The target is flowering-promoting factor 1-like protein 3 from Triticeae, or possibly one domain of it. Its site combines exposed strands, adjoining loops and a hydrophobic patch on a helix, and the binder is a nanobody (VHH).

Target sequence: MSGSGSGSGVWVFKNGVMQLQPEQPAAGRKALLYVPTGERMTTLELLERRLGAHGWERYYENRDIVQLHRRDGGIDLISLPRDFTKFRSTHMYDVVLKNRDSFKVVDVPT

Starting nanobody: QWQLVESGGGLVQAGGSLRLSCTASGFTSPFDHMGWYRQTAGNEREWVAWISLDGSANYADSVKGRFTISRDNAKNTVYLQMNSLKPEDTAVYYCAALQFGRDGMTANIYWGQGTPVTVSS

Co-folded model of the target and the binder:
Amino acid sequence: MSGSGSGSGVWVFKNGVMQLQPEQPAAGRKALLYVPTGERMTTLELLERRLGAHGWERYYENRDIVQLHRRDGGIDLISLPRDFTKFRSTHMYDVVLKNRDSFKVVDVPT
Amino acid sequence: QWQLVESGGGLVQAGGSLRLSCTASGFTSPFDHMGWYRQTAGNEREWVAWISLDGSANYADSVKGRFTISRDNAKNTVYLQMNSLKPEDTAVYYCAALQFGRDGMTANIYWGQGTPVTVSS
Repeated sequence: MSGSGSGSGVWVFKNGVMQLQPEQPAAGRKALLYVPTGERMTTLELLERRLGAHGWERYYENRDIVQLHRRDGGIDLISLPRDFTKFRSTHMYDVVLKNRDSFKVVDVPT
Repeated sequence: QWQLVESGGGLVQAGGSLRLSCTASGFTSPFDHMGWYRQTAGNEREWVAWISLDGSANYADSVKGRFTISRDNAKNTVYLQMNSLKPEDTAVYYCAALQFGRDGMTANIYWGQGTPVTVSS
């Protein structure tokens, strides 16, 4: 592979191999990872299903949002955009904060 | 700098077995999880199996009972033993490794290049 990640931390691909990138985009895209399976949360249906396994169920919805609350009576709410292209890092961190062991925010290569 | 290097893929007849391995180098600490995903043309990458640092393993329903994941933490290596292979297991298999950030909120996920597996009928 002839590129060069001159030390900045990544490399990538061509023939026969994929390539590595210098990283970084710190400003790059974020994703929400479900830790038990390593899945990235790419749709509202998937995220809601995984949250359901951790005690979250629908509390309120309209054409713009779905709000979930805990079945056990906790006061936290998670608000998710119904249009998942508007799911942003602030939503991701909120999910992690309320489910610390089950989700993490990761950087996605661009 | 860092690498995840998969090996063990290939062509096998249905009913046969393969053992994949993936070794991480260039990292300073063990990964919190390691695992395997697979991808067929035109589809998104599908989770196959995942193993935590303490050895707890989870599997996709489609492979449970046929595949076994294990890891050797001292070597930063994860293995996937694939038995009773079926043509629908044909895919490129990717190693993945997850390292939690110190903030309790983030993690880094690292991917290998992929190793192709073809199961002929």

All structures and effects described here are computed predictions, evaluated at the interface, and none is measured. Residues are numbered sequentially along each chain, without an antibody numbering scheme.

In the starting model, the binder's framework residues Tyr37 and Trp47 and its CDR2 residue Trp50 hydrogen-bond to the target backbone between Val35 and Gly38. CDR3 pairs with the target strand at Val105 and reaches the helix at Tyr93, Val96 and Leu97. Each step applies one or two swaps to the running best, initially the starting nanobody.

Step 1. Variant Trp50→Ile, scored against the target, shows a predicted loss in affinity. The CDR2 tryptophan donates a hydrogen bond to the backbone of target Val35 and lies against Pro36, Thr37 and Gly38. The variant cannot be placed reliably, perhaps because isoleucine offers neither the broad ring nor its NH donor. Trp50 stays.

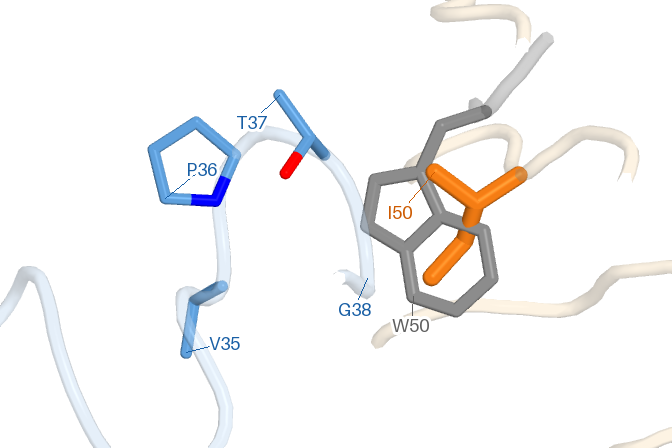
Trp50→Ile beside target Val35 to Gly38, with the old side chain gray, the new one orange and target residues blue. Here and below, any dashes link polar atoms that lie close in one sampled model; the discussion ignores those that don't recur across predictions.

Step 2. Versus the running best, Ala107→Val is predicted to bind far worse. This CDR3 alanine rests against target Lys104 while its backbone hydrogen-bonds to that of Val105, and with valine no dependable pose emerges. Paired backbones can leave little room, so a branched side chain may crowd the strand. Ala107 is retained.

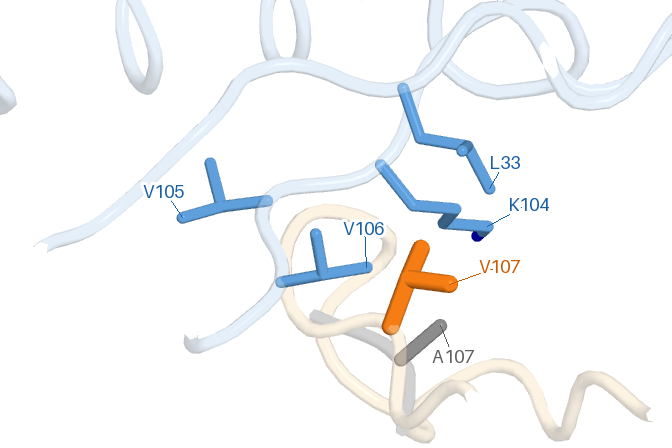
Ala107→Val laid onto the earlier pose, with target Leu33, Lys104, Val105 and Val106.

Step 3. Ser52→Gln strengthens modelled binding to the target. Neither residue holds a steady target contact from this CDR2 position at this stage, although the pose shifts. Glutamine carries a polar group farther out than serine, but the contacts do not explain the gain. The variant becomes the running best.

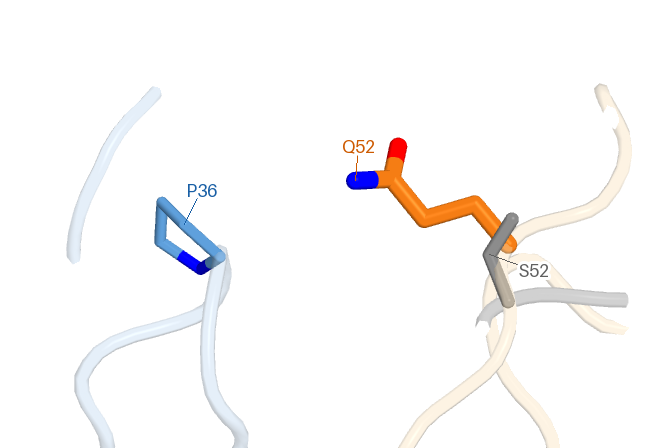
Ser52→Gln near target Pro36.

Step 4. Swap in Pro30→Asn + Gly55→Leu and the nanobody ends up a stronger binder in the prediction. Position 30 in CDR1 and position 55 in CDR2 lack persistent target contacts both before and after. The pose moves again, which suggests an indirect effect through loop shape, and neither swap can be credited alone. Both are carried forward.

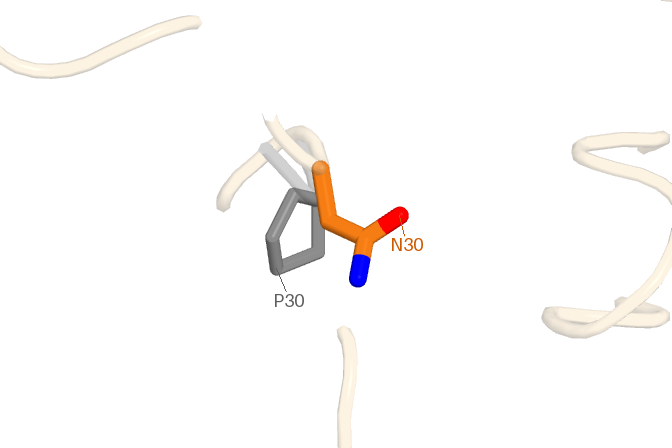
Pro30→Asn, with no target residue close enough to be drawn.

Step 5. Variant Leu98→Thr gives a large loss in predicted affinity. Leu98 in CDR3 meets target Leu33 in a nonpolar contact, whereas the threonine variant has no reliable placement. A shorter, more polar side chain probably cannot cover the target leucine as well. The swap is dropped.

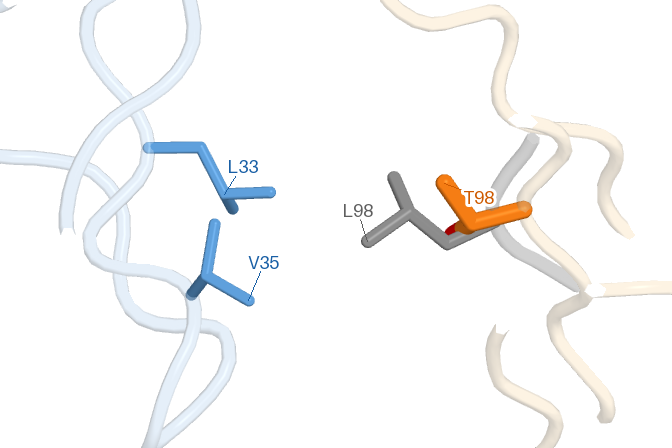
Leu98→Thr laid onto the earlier pose, with target Leu33 and Val35.

Step 6. Versus the running best, Thr106→Gln + Ala107→Val is computed to bind far worse. In CDR3, Thr106 only grazes target Tyr93, Lys104 and Val105, while Ala107 sits closely against the target strand. The variant's pose is uncertain. Valine alone is strongly unfavorable in step 2 and could account for this result, leaving the effect of glutamine unknown. Neither swap is kept.

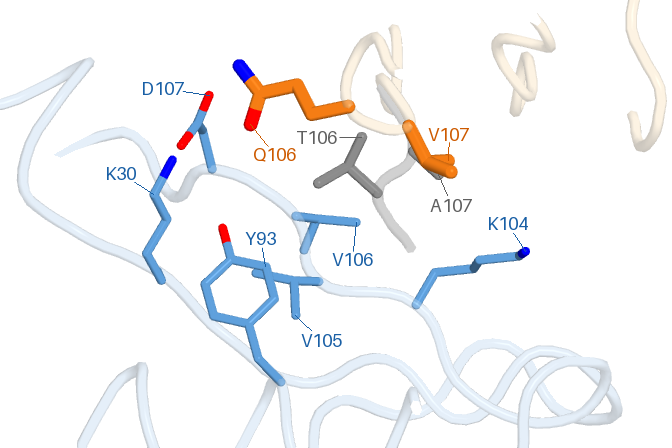
Thr106→Gln + Ala107→Val laid onto the earlier pose, with target residues including Tyr93 and Lys104 to Asp107.

Step 7. His33→Val + Gly104→Tyr greatly weakens predicted binding to the target. His33 in CDR1 brushes target Val35, and the backbone of Gly104 in CDR3 hydrogen-bonds to target Lys104. The variant yields no trustworthy pose. Tyrosine may not fit the space or backbone shape that glycine allows, but the two swaps are not tested separately. Both are discarded.

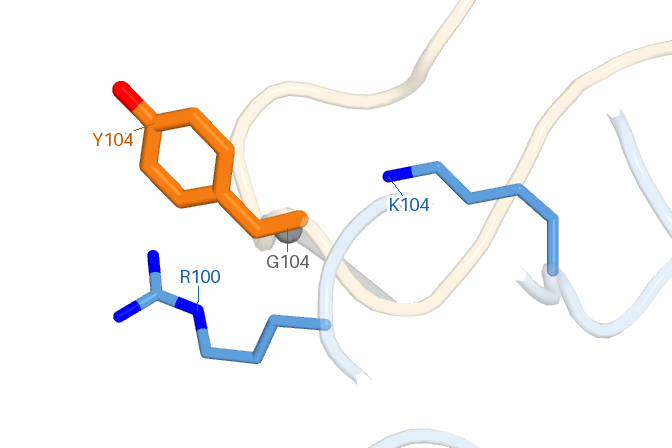
Gly104→Tyr near target Arg100 and Lys104.

Step 8. Swap in Met105→Arg and the expected result is a much weaker binder. The CDR3 methionine lies across Tyr93, Val96 and Leu97 of the target helix. Arginine keeps the backbone hydrogen bond with target Val105 but packs against only Val96 of the three. Its charged tip appears ill suited to this hydrophobic patch, so Met105 remains.

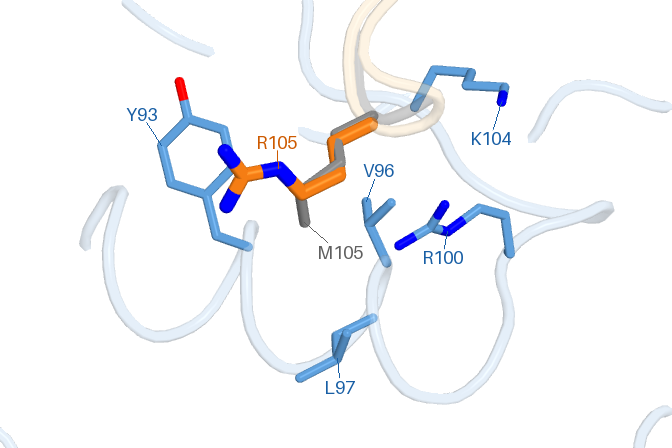
Met105→Arg among target Tyr93, Val96, Leu97, Arg100 and Lys104.

Step 9. Variant Met105→Leu, scored against the target, shows essentially no change in predicted affinity. Leucine preserves the contacts with target Tyr93, Val96 and Leu97 and the backbone bond to Val105. This suggests that the patch needs nonpolar coverage more than methionine itself. The running best keeps Met105.

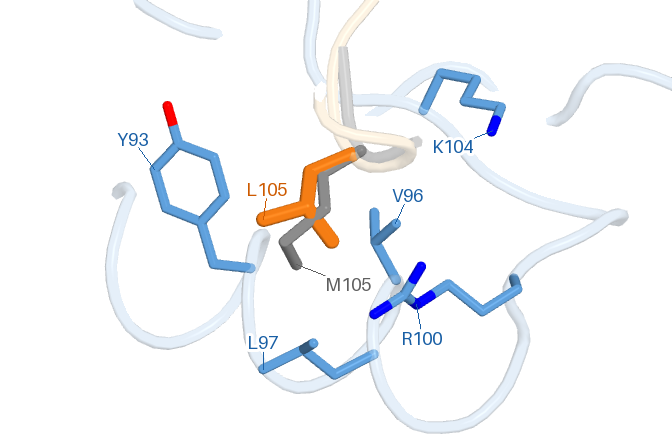
Met105→Leu among target Tyr93, Val96, Leu97, Arg100 and Lys104.

Step 10. Versus the running best, Thr106→Lys binds worse in the model. Lysine settles against target Tyr93, which threonine only skims, but binder Ile109 loses its contact with target Val106. That trade may be unfavorable, as may a positive charge near target Lys104. Thr106 stays.

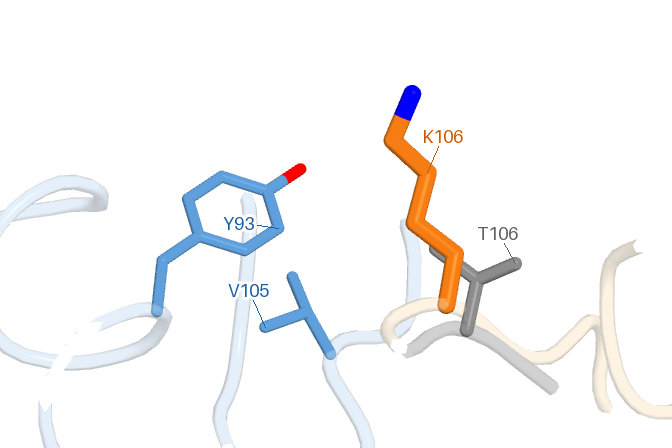
Thr106→Lys beside target Tyr93 and Val105.

Step 11. Asn58→Pro leaves predicted binding to the target about unchanged. The CDR2 asparagine hydrogen-bonds to the backbone of target Pro36, whereas proline, which has no donor, leans on Thr37. The new packing plausibly offsets the missing bond. The swap is not adopted.

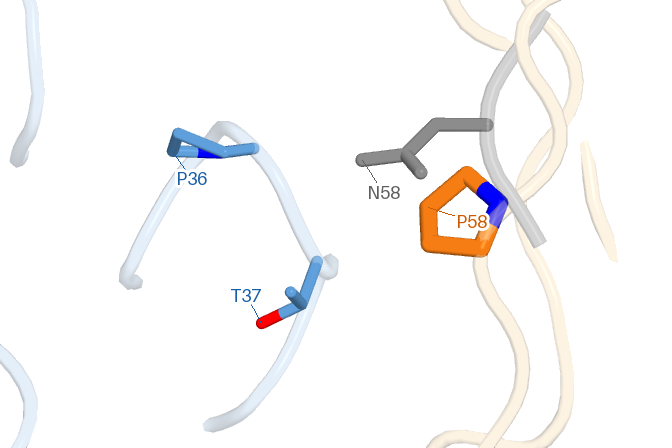
Asn58→Pro beside target Pro36 and Thr37.

Step 12. Swap in Met105→Tyr and the nanobody is expected to bind much like the running best. The pose shifts, yet tyrosine still covers target Tyr93, Val96 and Leu97 and keeps the backbone bond with Val105. The patch thus seems to accept an aromatic ring as well as an aliphatic chain. Met105 is again retained.

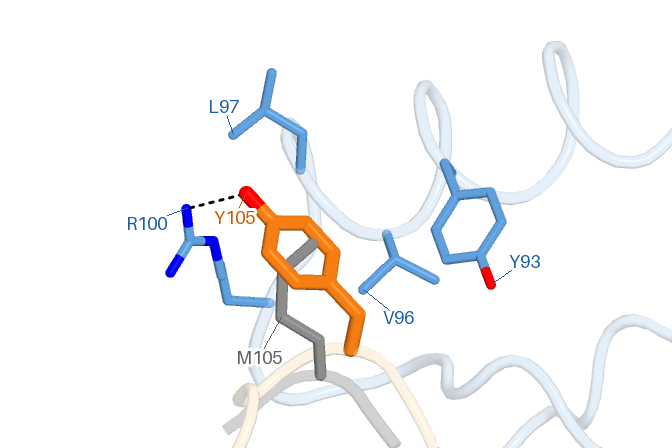
Met105→Tyr with the old binder laid onto the new pose, beside target Tyr93, Val96, Leu97 and Arg100.

Step 13. Variant Ala107→Asp shows a large loss in computed affinity. Alanine's fit against target Lys104 and backbone pairing with Val105 give way to an unresolved pose. Although aspartate could in principle pair with the lysine, this result and the valine result together suggest a space too tight for either replacement, with burial of a charge a possible further cost. Ala107 stays.

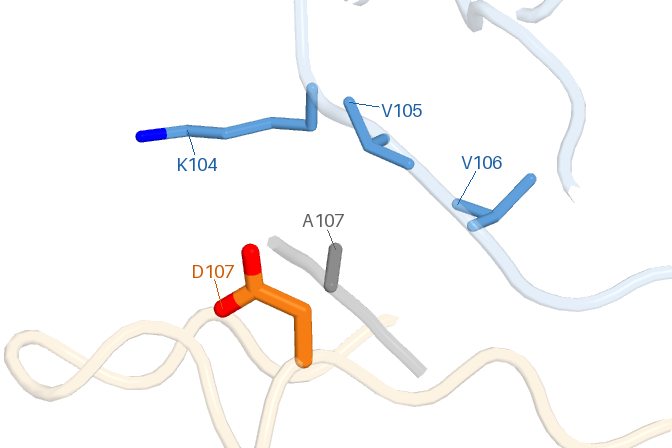
Ala107→Asp laid onto the earlier pose, with target Lys104, Val105 and Val106.

Step 14. Versus the running best, Thr106→Ser is predicted to bind about equally well. Serine keeps the glancing contacts with target Lys104 and Val105 and gives up the one with Tyr93. The threonine methyl group therefore seems to contribute little. The running best is unchanged.

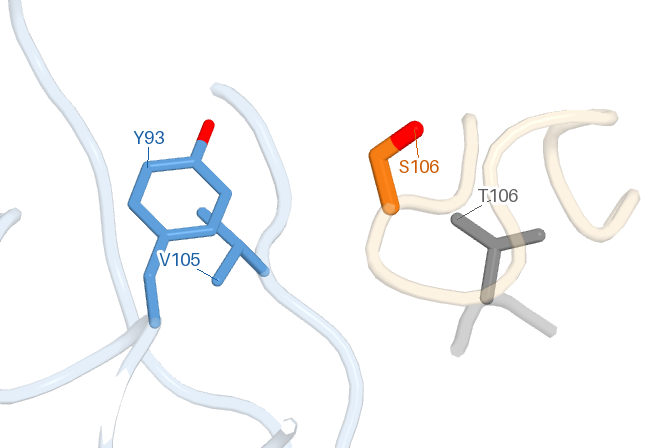
Thr106→Ser beside target Tyr93 and Val105.

Step 15. His33→Gly strengthens predicted binding to the target. Histidine makes only marginal contact with target Val35, and glycine makes no steady contact. Elsewhere, binder Gln52 gains packing against target Pro36 and binder Asn58 against target Thr37, while binder Trp47 loses its contact with target Gly38. Removing the CDR1 side chain may let CDR2 settle closer to the target loop. The variant becomes the running best.

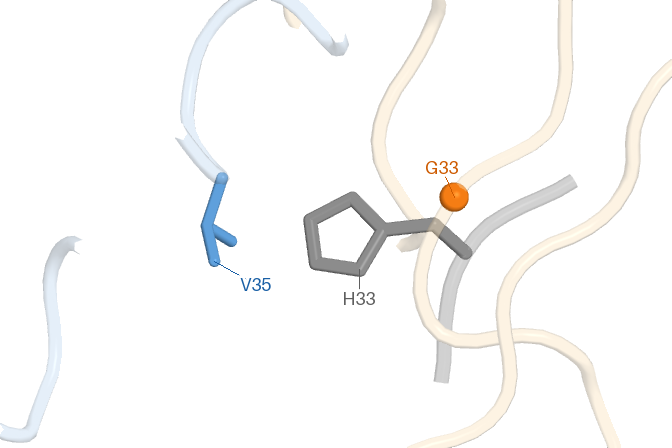
His33→Gly near target Val35.

Step 16. Swap in Gln52→Val and the nanobody ends up a weaker binder in the model. In the running best, Gln52 now both rests on target Pro36 and hydrogen-bonds to its backbone. Valine keeps only the packing, which points to the amide's hydrogen bond as the useful difference. Gln52 is kept.

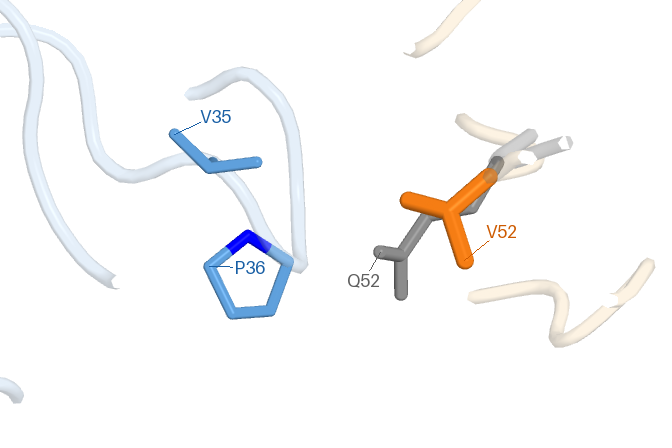
Gln52→Val beside target Val35 and Pro36.

The best design overall is that of step 15, which carries Pro30→Asn + His33→Gly + Ser52→Gln + Gly55→Leu. It is predicted to bind far better than the starting nanobody, and its interface is modelled with confidence.

Final nanobody: QWQLVESGGGLVQAGGSLRLSCTASGFTSNFDGMGWYRQTAGNEREWVAWIQLDLSANYADSVKGRFTISRDNAKNTVYLQMNSLKPEDTAVYYCAALQFGRDGMTANIYWGQGTPVTVSS

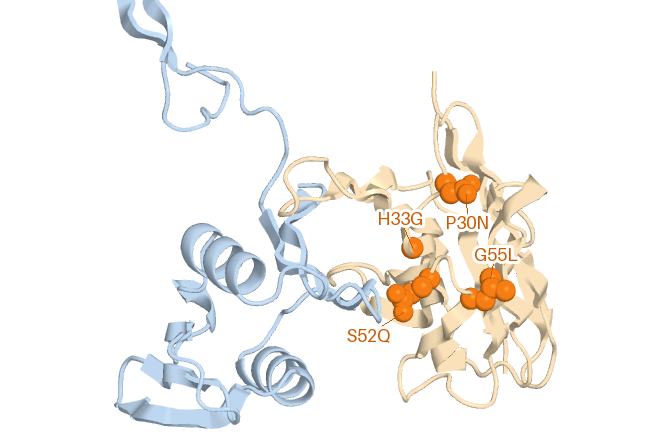
The whole final complex, with the target pale blue, the binder pale orange and the side chains that differ from the start as orange spheres.

The predictions favor a binder whose CDR3 pairs with the backbone of target Val105 through positions 105 and 107. Binder position 105 needs a sizeable, largely nonpolar side chain for the target helix, with methionine, leucine and tyrosine serving about equally. Position 107 favors the small alanine, position 106 threonine or serine, and position 98 a leucine facing target Leu33. Binder Phe100, Gly104 and Ile109 add contacts, although no single swap tests them.

Along the target loop around Pro36 and Thr37, the predictions favor side chains that can both pack and donate hydrogen bonds to the backbone: tryptophan at binder position 50 and glutamine at 52, with glycine at 33 apparently making room. Position 58 accepts asparagine or proline, and Asn30 and Leu55 are supported only as a pair. The framework contacts remain untested, including those of binder Tyr37 and Trp47 and a salt bridge from binder Glu44 to target Arg29. The changes to avoid, by these predictions, are valine or aspartate at 107, arginine at 105, lysine at 106, threonine at 98, isoleucine at 50, valine at 52, and valine at 33 combined with tyrosine at 104.